A methionine lies in the middle of this binding site, on a helix that also presents threonines and glutamates, beside loops rich in aromatic and acidic residues. The target is a Lar family restriction alleviation protein from Caldilineaceae, and the binder is a nanobody.

Target sequence: MTEQLVFGSPEANRIAAEIKFMERVDRCPNCGQFAEIDKFVGCPPFTDYNGIPLPGGVYYRLGCRECRLWGDWAEDRSDAALVWSMTVETWWELNGERLNLEPPEEENGL

Starting nanobody: QVQLQESGGGLVQPGGSLRLSCAASGTASIELGMGWYRQAPGKERELVASIIGRGLIIYAESVEGRFTISRDNVKNTLYLQMNSLKPEDTAMYYCRDLLTKSWGQGTQVTVSS

Folding the sequences together gives this model.
Amino acid sequence: MTEQLVFGSPEANRIAAEIKFMERVDRCPNCGQFAEIDKFVGCPPFTDYNGIPLPGGVYYRLGCRECRLWGDWAEDRSDAALVWSMTVETWWELNGERLNLEPPEEENGL
Amino acid sequence: QVQLQESGGGLVQPGGSLRLSCAASGTASIELGMGWYRQAPGKERELVASIIGRGLIIYAESVEGRFTISRDNVKNTLYLQMNSLKPEDTAMYYCRDLLTKSWGQGTQVTVSS
């Protein structure tokens, strides 16, 4: 059963903070939509920086599901946002020639 | 504050190999994101390769299959293995900390027949 949000409740405050966090992260560079946060709980199929399996826990990544463009998994949302920002910057650096064609054709990604 | 020192550049013949190193000091930010860039005379600096997070590796199309980026988090050192070098790879190579946006001084790679 889903309970209604109570204004000022801990749940409503948590939702509001989440919205503010997501408004500050980079949009998808390919389509311009807001990024999504993806959460993994359990024993992850990915490793740490040295190739060692990570322990069970909670992991986050940011990205765009529609474009299949994701930052790497991180152990907290702040690091996930930093990783996503680096991924977005790298995307623009590789696609800089497209940006030099500012008058839009009916191109994908605008 | 992060300081970056590149080494390993030099003069090689086409088809040769070089391994660049970038020693980082200061914070452990090398673990979040690092990259190699290059700038040939008269051209704009361009991304060559990056390693982001645990191991998200991205290459420029012009070097994919020939260059390999890696890092050693214990030595706090970023590497670029460059194989099958071509004259168009001639450039000053820089490492960059993608978190702090800091640059190294660069190391010259010259591929000449």
């Amino acid at each position: 059963m889903t309970e209604q949000l109570v204004f000022g409740s801990p749940e409503a405050n948590r939702i509001a903070a989440e919205i503010k966090f997501m408004e500050r992260v980079d949009r998808c560079p390919n389509c311009g939509q807001f990024a999504e946060i993806d959460k993994f709980v359990g024993c992850p199929p990915f490793t740490d920086y040295n190739g060692i399996p990570l322990p069970g826990g909670v992991y986050y990544r940011l990205g765009c599901r529609e474009c299949r463009l994701w930052g790497d998994w991180a152990e907290d949302r702040s690091d996930a946002a930093l990783v996503w920002s680096m991924t977005v910057e790298t995307w623009w650096e590789l696609n800089g020639e497209r940006l030099n064609l500012e008058p839009p054709e009916e191109e994908n990604g605008l | 504050q992060v300081q970056l020192q590149e080494s390993g550049g030099g003069l090689v013949q086409p088809g040769g190999s070089l391994r660049l190193s970038c020693a980082a000091s200061g914070t452990a930010s090398i673990e979040l994101g690092m990259g190699w860039y290059r700038q040939a005379p008269g051209k704009e600096r361009e991304l060559v390769a990056s390693i982001i997070g645990r191991g998200l590796i991205i290459y420029a199309e012009s070097v994919e299959g020939r260059f390999t980026i890696s890092r050693d988090n214990v030595k706090n050192t970023l590497y670029l293995q460059m194989n099958s070098l071509k004259p168009e790879d001639t450039a000053m190579y820089y490492c960059r900390d993608l978190l702090t946006k800091s640059w190294g001084q660069g190391t010259q790679v010259t591929v000449s027949s």

All structures here are computed predictions, and outcomes are judged from their interfaces, not measured. Numbering runs sequentially along each chain, without an antibody scheme. Each design modifies the template, meaning the best design so far, initially the starting nanobody.

## Design 1: Valine and lysine

Problem: Binder Gly53 in CDR2 grazes target Asp72 and Val83, while Arg96 in CDR3 forms salt bridges with target Glu89 and Glu93. What follows from p.Gly53Val with p.Arg96Lys?

Solution: The design ranks far worse, and no reliable binding pose emerges. Valine may crowd the target, or the shorter lysine may reach the glutamates poorly; the effects cannot be separated.

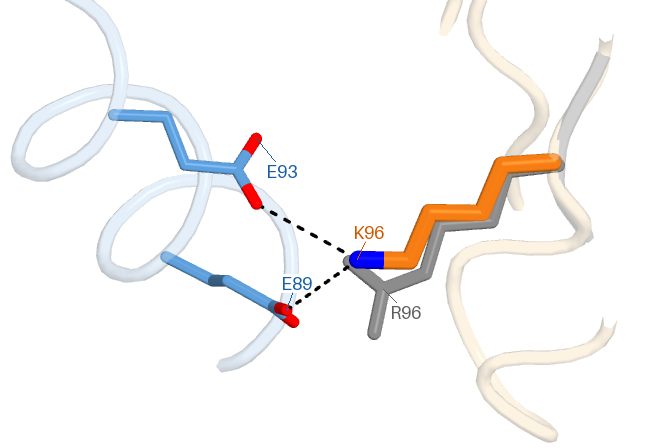
The p.Arg96Lys change beside target Glu89 and Glu93, with the old side chain gray, the new one orange and target residues blue. Throughout, dashed lines are the polar contacts of just the one model drawn; the text goes by what most predictions agree on, which may be fewer bonds.

## Design 2: A ring at position 54

Problem: Binder Arg54 in CDR2 rests against target Asp48 and Leu54, and hydrogen-bonds to Asp72 and the Trp73 backbone. How does p.Arg54Tyr fare?

Solution: Predicted affinity increases, making this the template. Tyr54 keeps the packing, extends it to target Tyr59 and Trp73, and pairs backbones with target Tyr49. A ring probably suits these aromatic neighbors better than a flexible, charged chain.

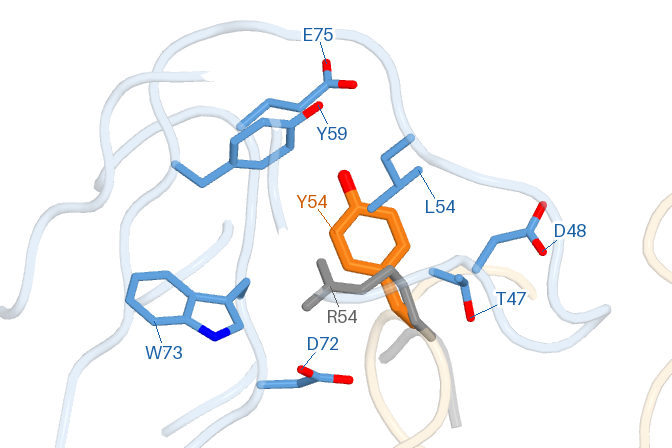
The p.Arg54Tyr change among target Asp48, Leu54, Tyr59 and Trp73.

## Design 3: Leucine at position 53

Problem: Binder Gly53 makes only faint contact with target Asp72 and Val83. What does p.Gly53Leu do on its own?

Solution: It is computed to be strongly unfavorable, leaving the nanobody's placement uncertain. Glycine probably permits a close approach or backbone shape that leucine cannot.

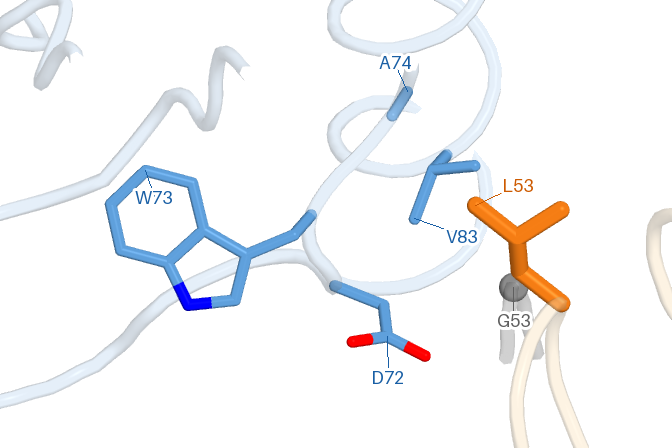
The p.Gly53Leu change near target Asp72, Trp73 and Val83.

## Design 4: Branching near the backbone

Problem: Binder Leu32 in CDR1 brushes target Asp79, Leu82, Val83 and Met86, and binder Arg96 pairs with the helix glutamates. What about p.Leu32Ile with p.Arg96Thr?

Solution: A much weaker binder is expected, with no dependable model of the complex. Short, neutral threonine cannot form salt bridges, a plausible cause, although isoleucine may contribute.

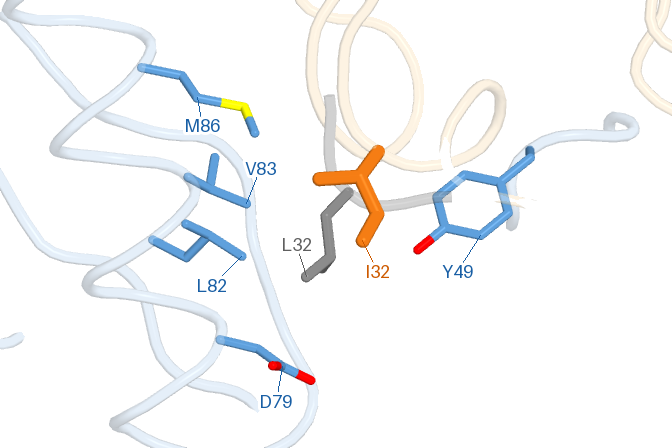
The p.Leu32Ile change facing target Asp79, Leu82, Val83 and Met86.

## Design 5: Moving the ring

Problem: Binder Tyr54 lies against target Asp48, Leu54, Tyr59 and Trp73, and Ile58 in CDR2 touches target Thr90. Where does p.Tyr54Arg with p.Ile58Phe rank?

Solution: It ranks about the same, so the template stays. Arg54 gives up packing against target Tyr59 and Trp73, while binder Phe58 spreads across target Thr87, Thr90 and Leu94. The broader helix contact may offset the loss of tyrosine.

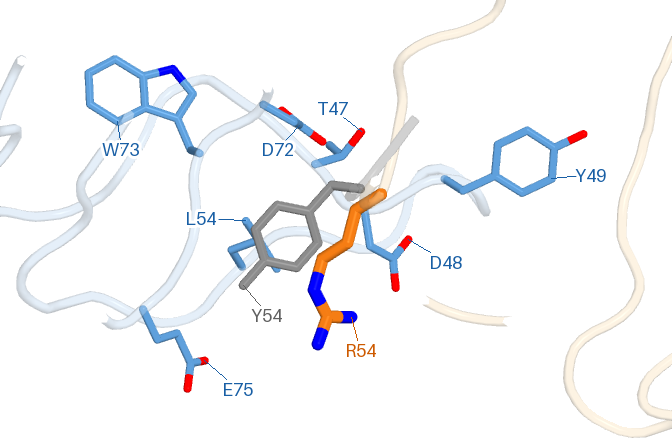
The p.Tyr54Arg change beside target Asp48, Leu54 and Trp73.

## Design 6: Proline in CDR2

Problem: The backbone of binder Gly55 hydrogen-bonds to target Asp72. What is the effect of p.Gly55Pro?

Solution: Predicted affinity decreases sharply, and the complex cannot be modelled with confidence. Proline lacks an amide hydrogen and restricts the backbone, so it probably breaks that bond or distorts the loop.

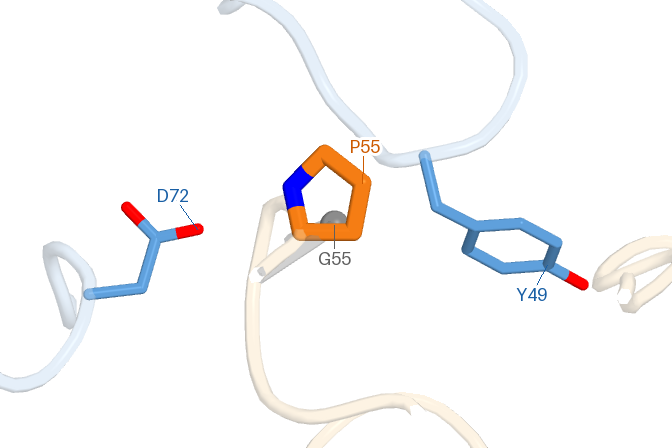
The p.Gly55Pro change near target Tyr49 and Asp72.

## Design 7: An isomer at position 58

Problem: Binder Ile58 leans on target Thr90. Does moving its branch point with p.Ile58Leu matter?

Solution: Predicted affinity is essentially unchanged, and isoleucine stays. Leu58 touches target Leu94 instead; binder Tyr54 gains packing with target Tyr49, while binder Leu99 loses target Met86. These exchanges seem to cancel.

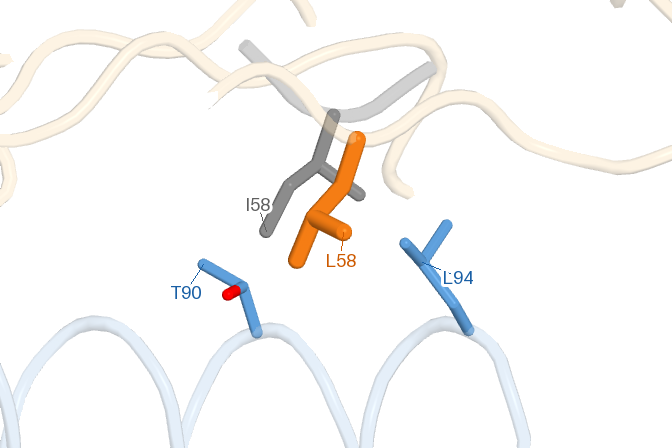
The p.Ile58Leu change beside target Thr90 and Leu94.

## Design 8: Leucine and histidine

Problem: Binder Ile52 in CDR2 contacts target Val83 and Met86, while binder Gly55 offers target Asp72 only its backbone. What comes of p.Ile52Leu with p.Gly55His?

Solution: The pair is expected to enhance affinity, and both changes enter the template. Leu52 sits against target Met86 and Thr87. His55 meets target Phe46 and bonds to Asp72 through side chain and backbone. Both new residues also make backbone hydrogen bonds to target Tyr49. A polar ring plausibly suits this aromatic, acidic patch, but neither change earns sole credit.

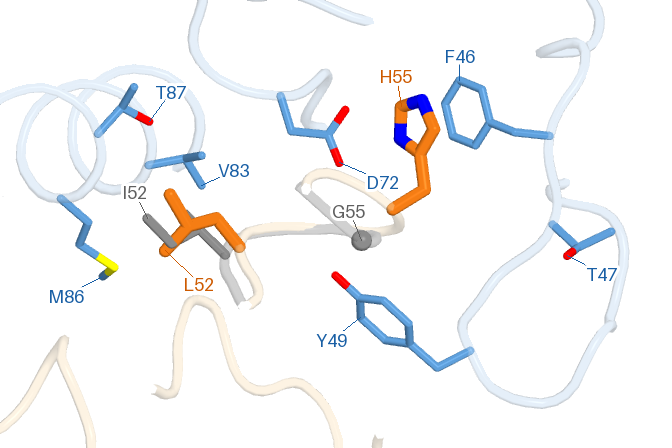
The p.Ile52Leu and p.Gly55His changes among target Phe46, Tyr49, Asp72, Met86 and Thr87.

## Design 9: Shifting the histidine

Problem: Binder Tyr54 now touches target Phe46, Leu54, Tyr59 and Trp73, and binder His55 engages target Phe46, Tyr49 and Asp72. How does p.Tyr54His with p.His55Gly compare?

Solution: It ranks far worse. His54 hydrogen-bonds to target Glu75 but lacks tyrosine's aromatic packing, and Gly55 keeps only the backbone bond to target Asp72. The added polar contact apparently cannot replace what the adjacent rings provide.

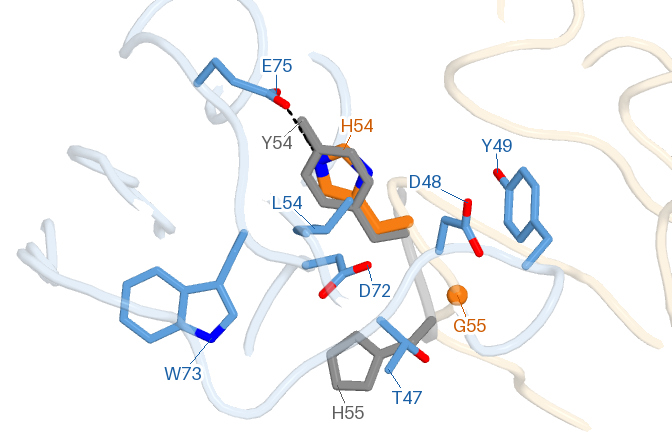
The p.Tyr54His and p.His55Gly changes near target Asp48, Leu54, Asp72 and Glu75.

## Design 10: Opposite charges

Problem: Binder Tyr54 and His55 share target Phe46, and each hydrogen-bonds to target Asp72. What happens with p.Tyr54Arg and p.His55Asp?

Solution: The combination is computed to be highly unfavorable and yields no trustworthy pose. Both rings are gone, and the new aspartate may repel target Asp72.

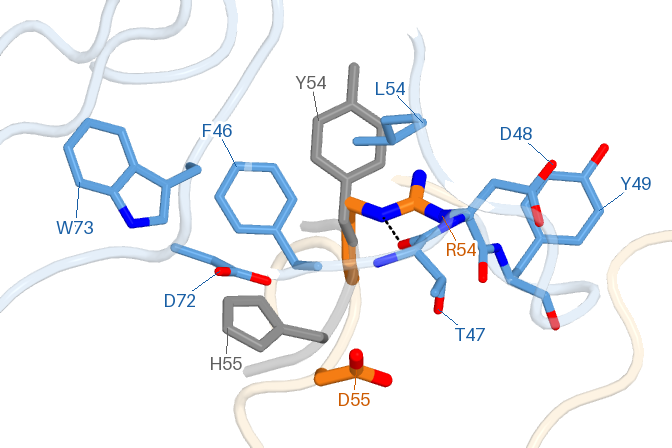
The p.Tyr54Arg and p.His55Asp changes beside target Phe46, Asp72 and Trp73.

## Design 11: Adjacent arginines

Problem: Binder Gly53 now bonds through its backbone to target Tyr49, and binder Tyr54 lies among the target's loop aromatics. With acidic residues nearby, how do p.Gly53Arg and p.Tyr54Arg fare?

Solution: They are expected to reduce affinity greatly. Each arginine forms a salt bridge with target Glu75, but tyrosine's aromatic packing disappears, and binder Leu52 and His55 lose their bonds to target Tyr49. Bulk at position 53 may displace the loop, outweighing the charge pairing.

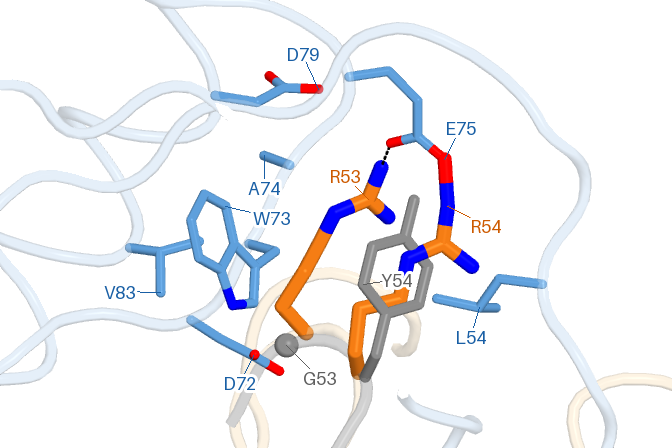
The p.Gly53Arg and p.Tyr54Arg changes near target Leu54, Asp72, Glu75 and Val83.

## Design 12: A ring and a methyl

Problem: Binder Leu32 rests on target Asp79, Leu82 and Met86, and binder Gly53 bonds to target Tyr49. What results from p.Leu32Phe with p.Gly53Ala?

Solution: This is expected to be a weaker binder. Phe32 retains only target Asp79, while Ala53 meets target Asp72 and Val83 but loses the Tyr49 bond. The ring may fit the helix poorly, or even a methyl may crowd position 53.

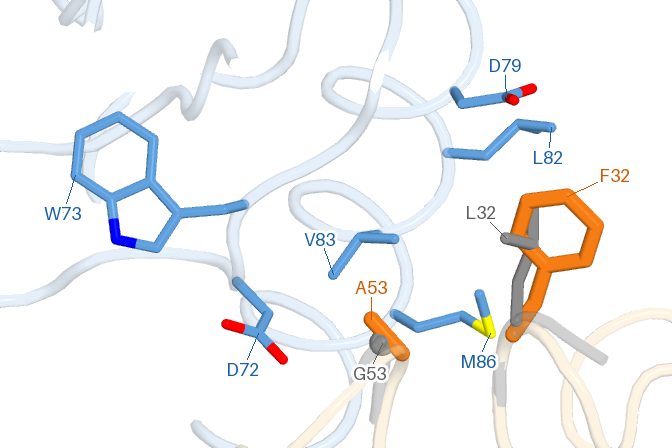
The p.Leu32Phe and p.Gly53Ala changes facing target Asp72, Asp79, Val83 and Met86.

## Design 13: A more polar CDR3

Problem: Binder Leu98 and Leu99 cover target Met86, with the latter also reaching target Leu82. What do p.Leu98Lys and p.Leu99Asn bring?

Solution: The ranking hardly moves, and neither is kept. Both still touch target Met86, and Lys98 adds salt bridges to target Glu89 and Glu93 and a hydrogen bond to Thr90. Lost packing, including that of position 99 against target Leu82, may balance these gains.

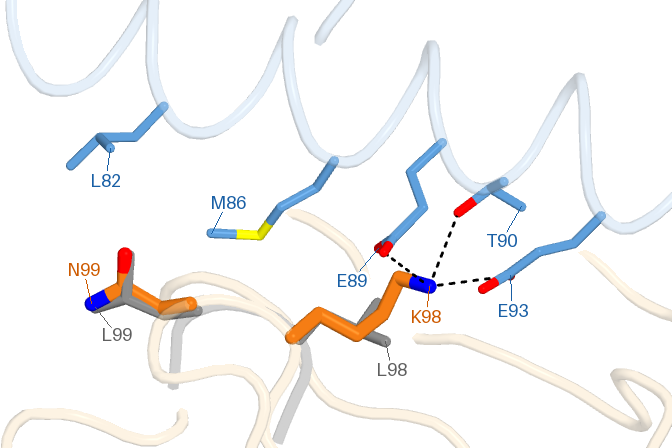
The p.Leu98Lys and p.Leu99Asn changes along target Leu82, Met86, Glu89 and Glu93.

## Design 14: Around target Thr90

Problem: Binder Ser50 in CDR2 scarcely reaches target Thr90, which binder Ile58 contacts. How does p.Ser50Thr with p.Ile58Phe rank?

Solution: It ranks better and becomes the template. Thr50 presses against target Thr90 and hydrogen-bonds to it, while Phe58 covers target Thr87 and Thr90. Threonine's methyl may help orient its hydroxyl, and the ring offers more surface, though neither change is tested alone.

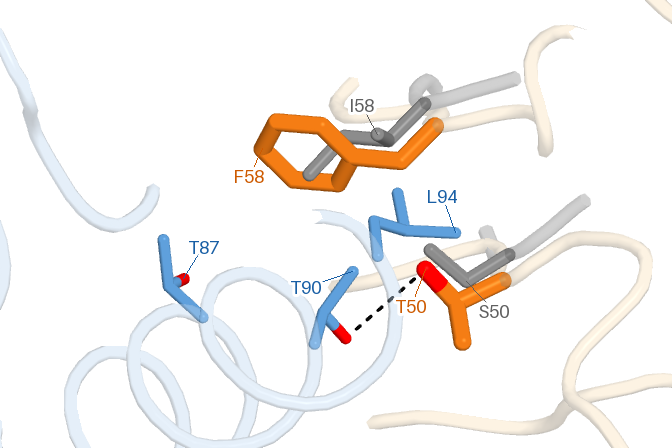
The p.Ser50Thr and p.Ile58Phe changes beside target Thr87, Thr90 and Leu94.

## Design 15: Aspartate at position 51

Problem: Binder Ile51 in CDR2 lies against target Tyr49. What does a hydrogen-bond acceptor, introduced by p.Ile51Asp, do here?

Solution: Predicted affinity decreases steeply. Asp51 touches and hydrogen-bonds to target Tyr49, but binder Thr50 and Leu52 lose their bonds to target Thr90 and Tyr49, respectively. A charge in this hydrophobic position may be costly to bury and unsettle its neighbors.

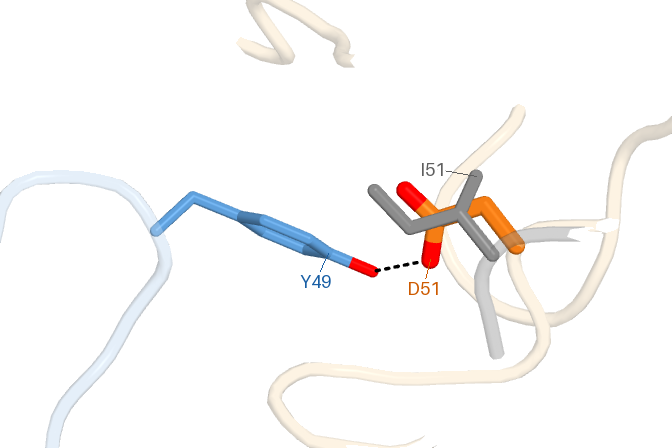
The p.Ile51Asp change next to target Tyr49.

## Design 16: One smaller, one larger

Problem: Binder Leu32 contacts target Asp79, Leu82 and Met86. Binder Leu56 in CDR2 touches target Gly71 and Asp72 and bonds through its backbone to Tyr49. What follows from p.Leu32Val with p.Leu56Phe?

Solution: The pair is computed to be unfavorable. Val32 reaches only target Met86, while Phe56 keeps leucine's partners. Binder Thr50 loses its hydrogen bond, and binder Phe58 leaves target Thr87. Valine may be too short; the contacts do not reveal phenylalanine's role.

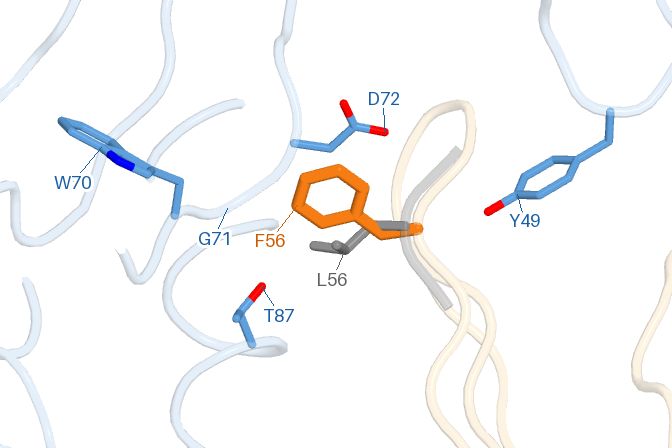
The p.Leu56Phe change near target Tyr49, Gly71 and Asp72.

## What the target wants

The best overall is design 14, which ranks far better than the start and has a confidently predicted interface. It carries p.Ser50Thr, p.Ile52Leu, p.Arg54Tyr, p.Gly55His and p.Ile58Phe.

Final nanobody: QVQLQESGGGLVQPGGSLRLSCAASGTASIELGMGWYRQAPGKERELVATILGYHLIFYAESVEGRFTISRDNVKNTLYLQMNSLKPEDTAMYYCRDLLTKSWGQGTQVTVSS

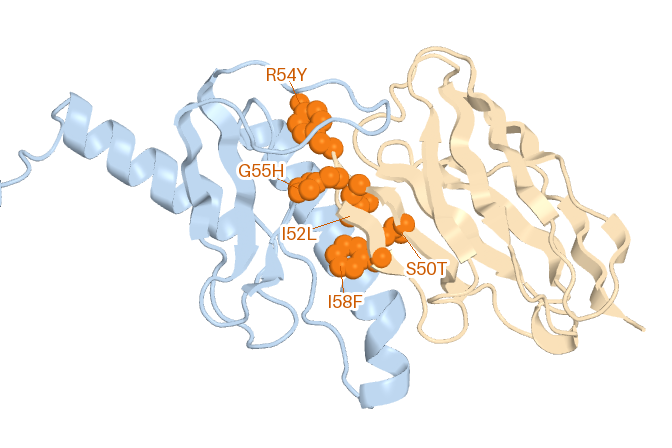
The final complex, with the target pale blue, the binder pale orange and side chains that differ from the start as orange spheres.

The predictions favor a CDR2 that spans the target's loops and helix. Toward the loops, they favor tyrosine at binder position 54 against target Phe46, Leu54 and Trp73, histidine at binder position 55 for target Asp72, and hydrophobic binder Ile51 amid backbone bonds to target Tyr49.

Along the helix, they favor leucines at binder positions 32 and 52 around target Met86, with binder Thr50's hydroxyl and Phe58's ring at target Thr90. Binder Arg96 supplies positive charge for target Glu89, while binder positions 98 and 99 tolerate polar replacements.

The predictions disfavor replacing binder Gly53, or placing proline at 55 or aspartate at 51. On evidence from paired changes only, they also disfavor replacing binder Leu32 or Arg96, and trading the rings at 54 and 55 for charges.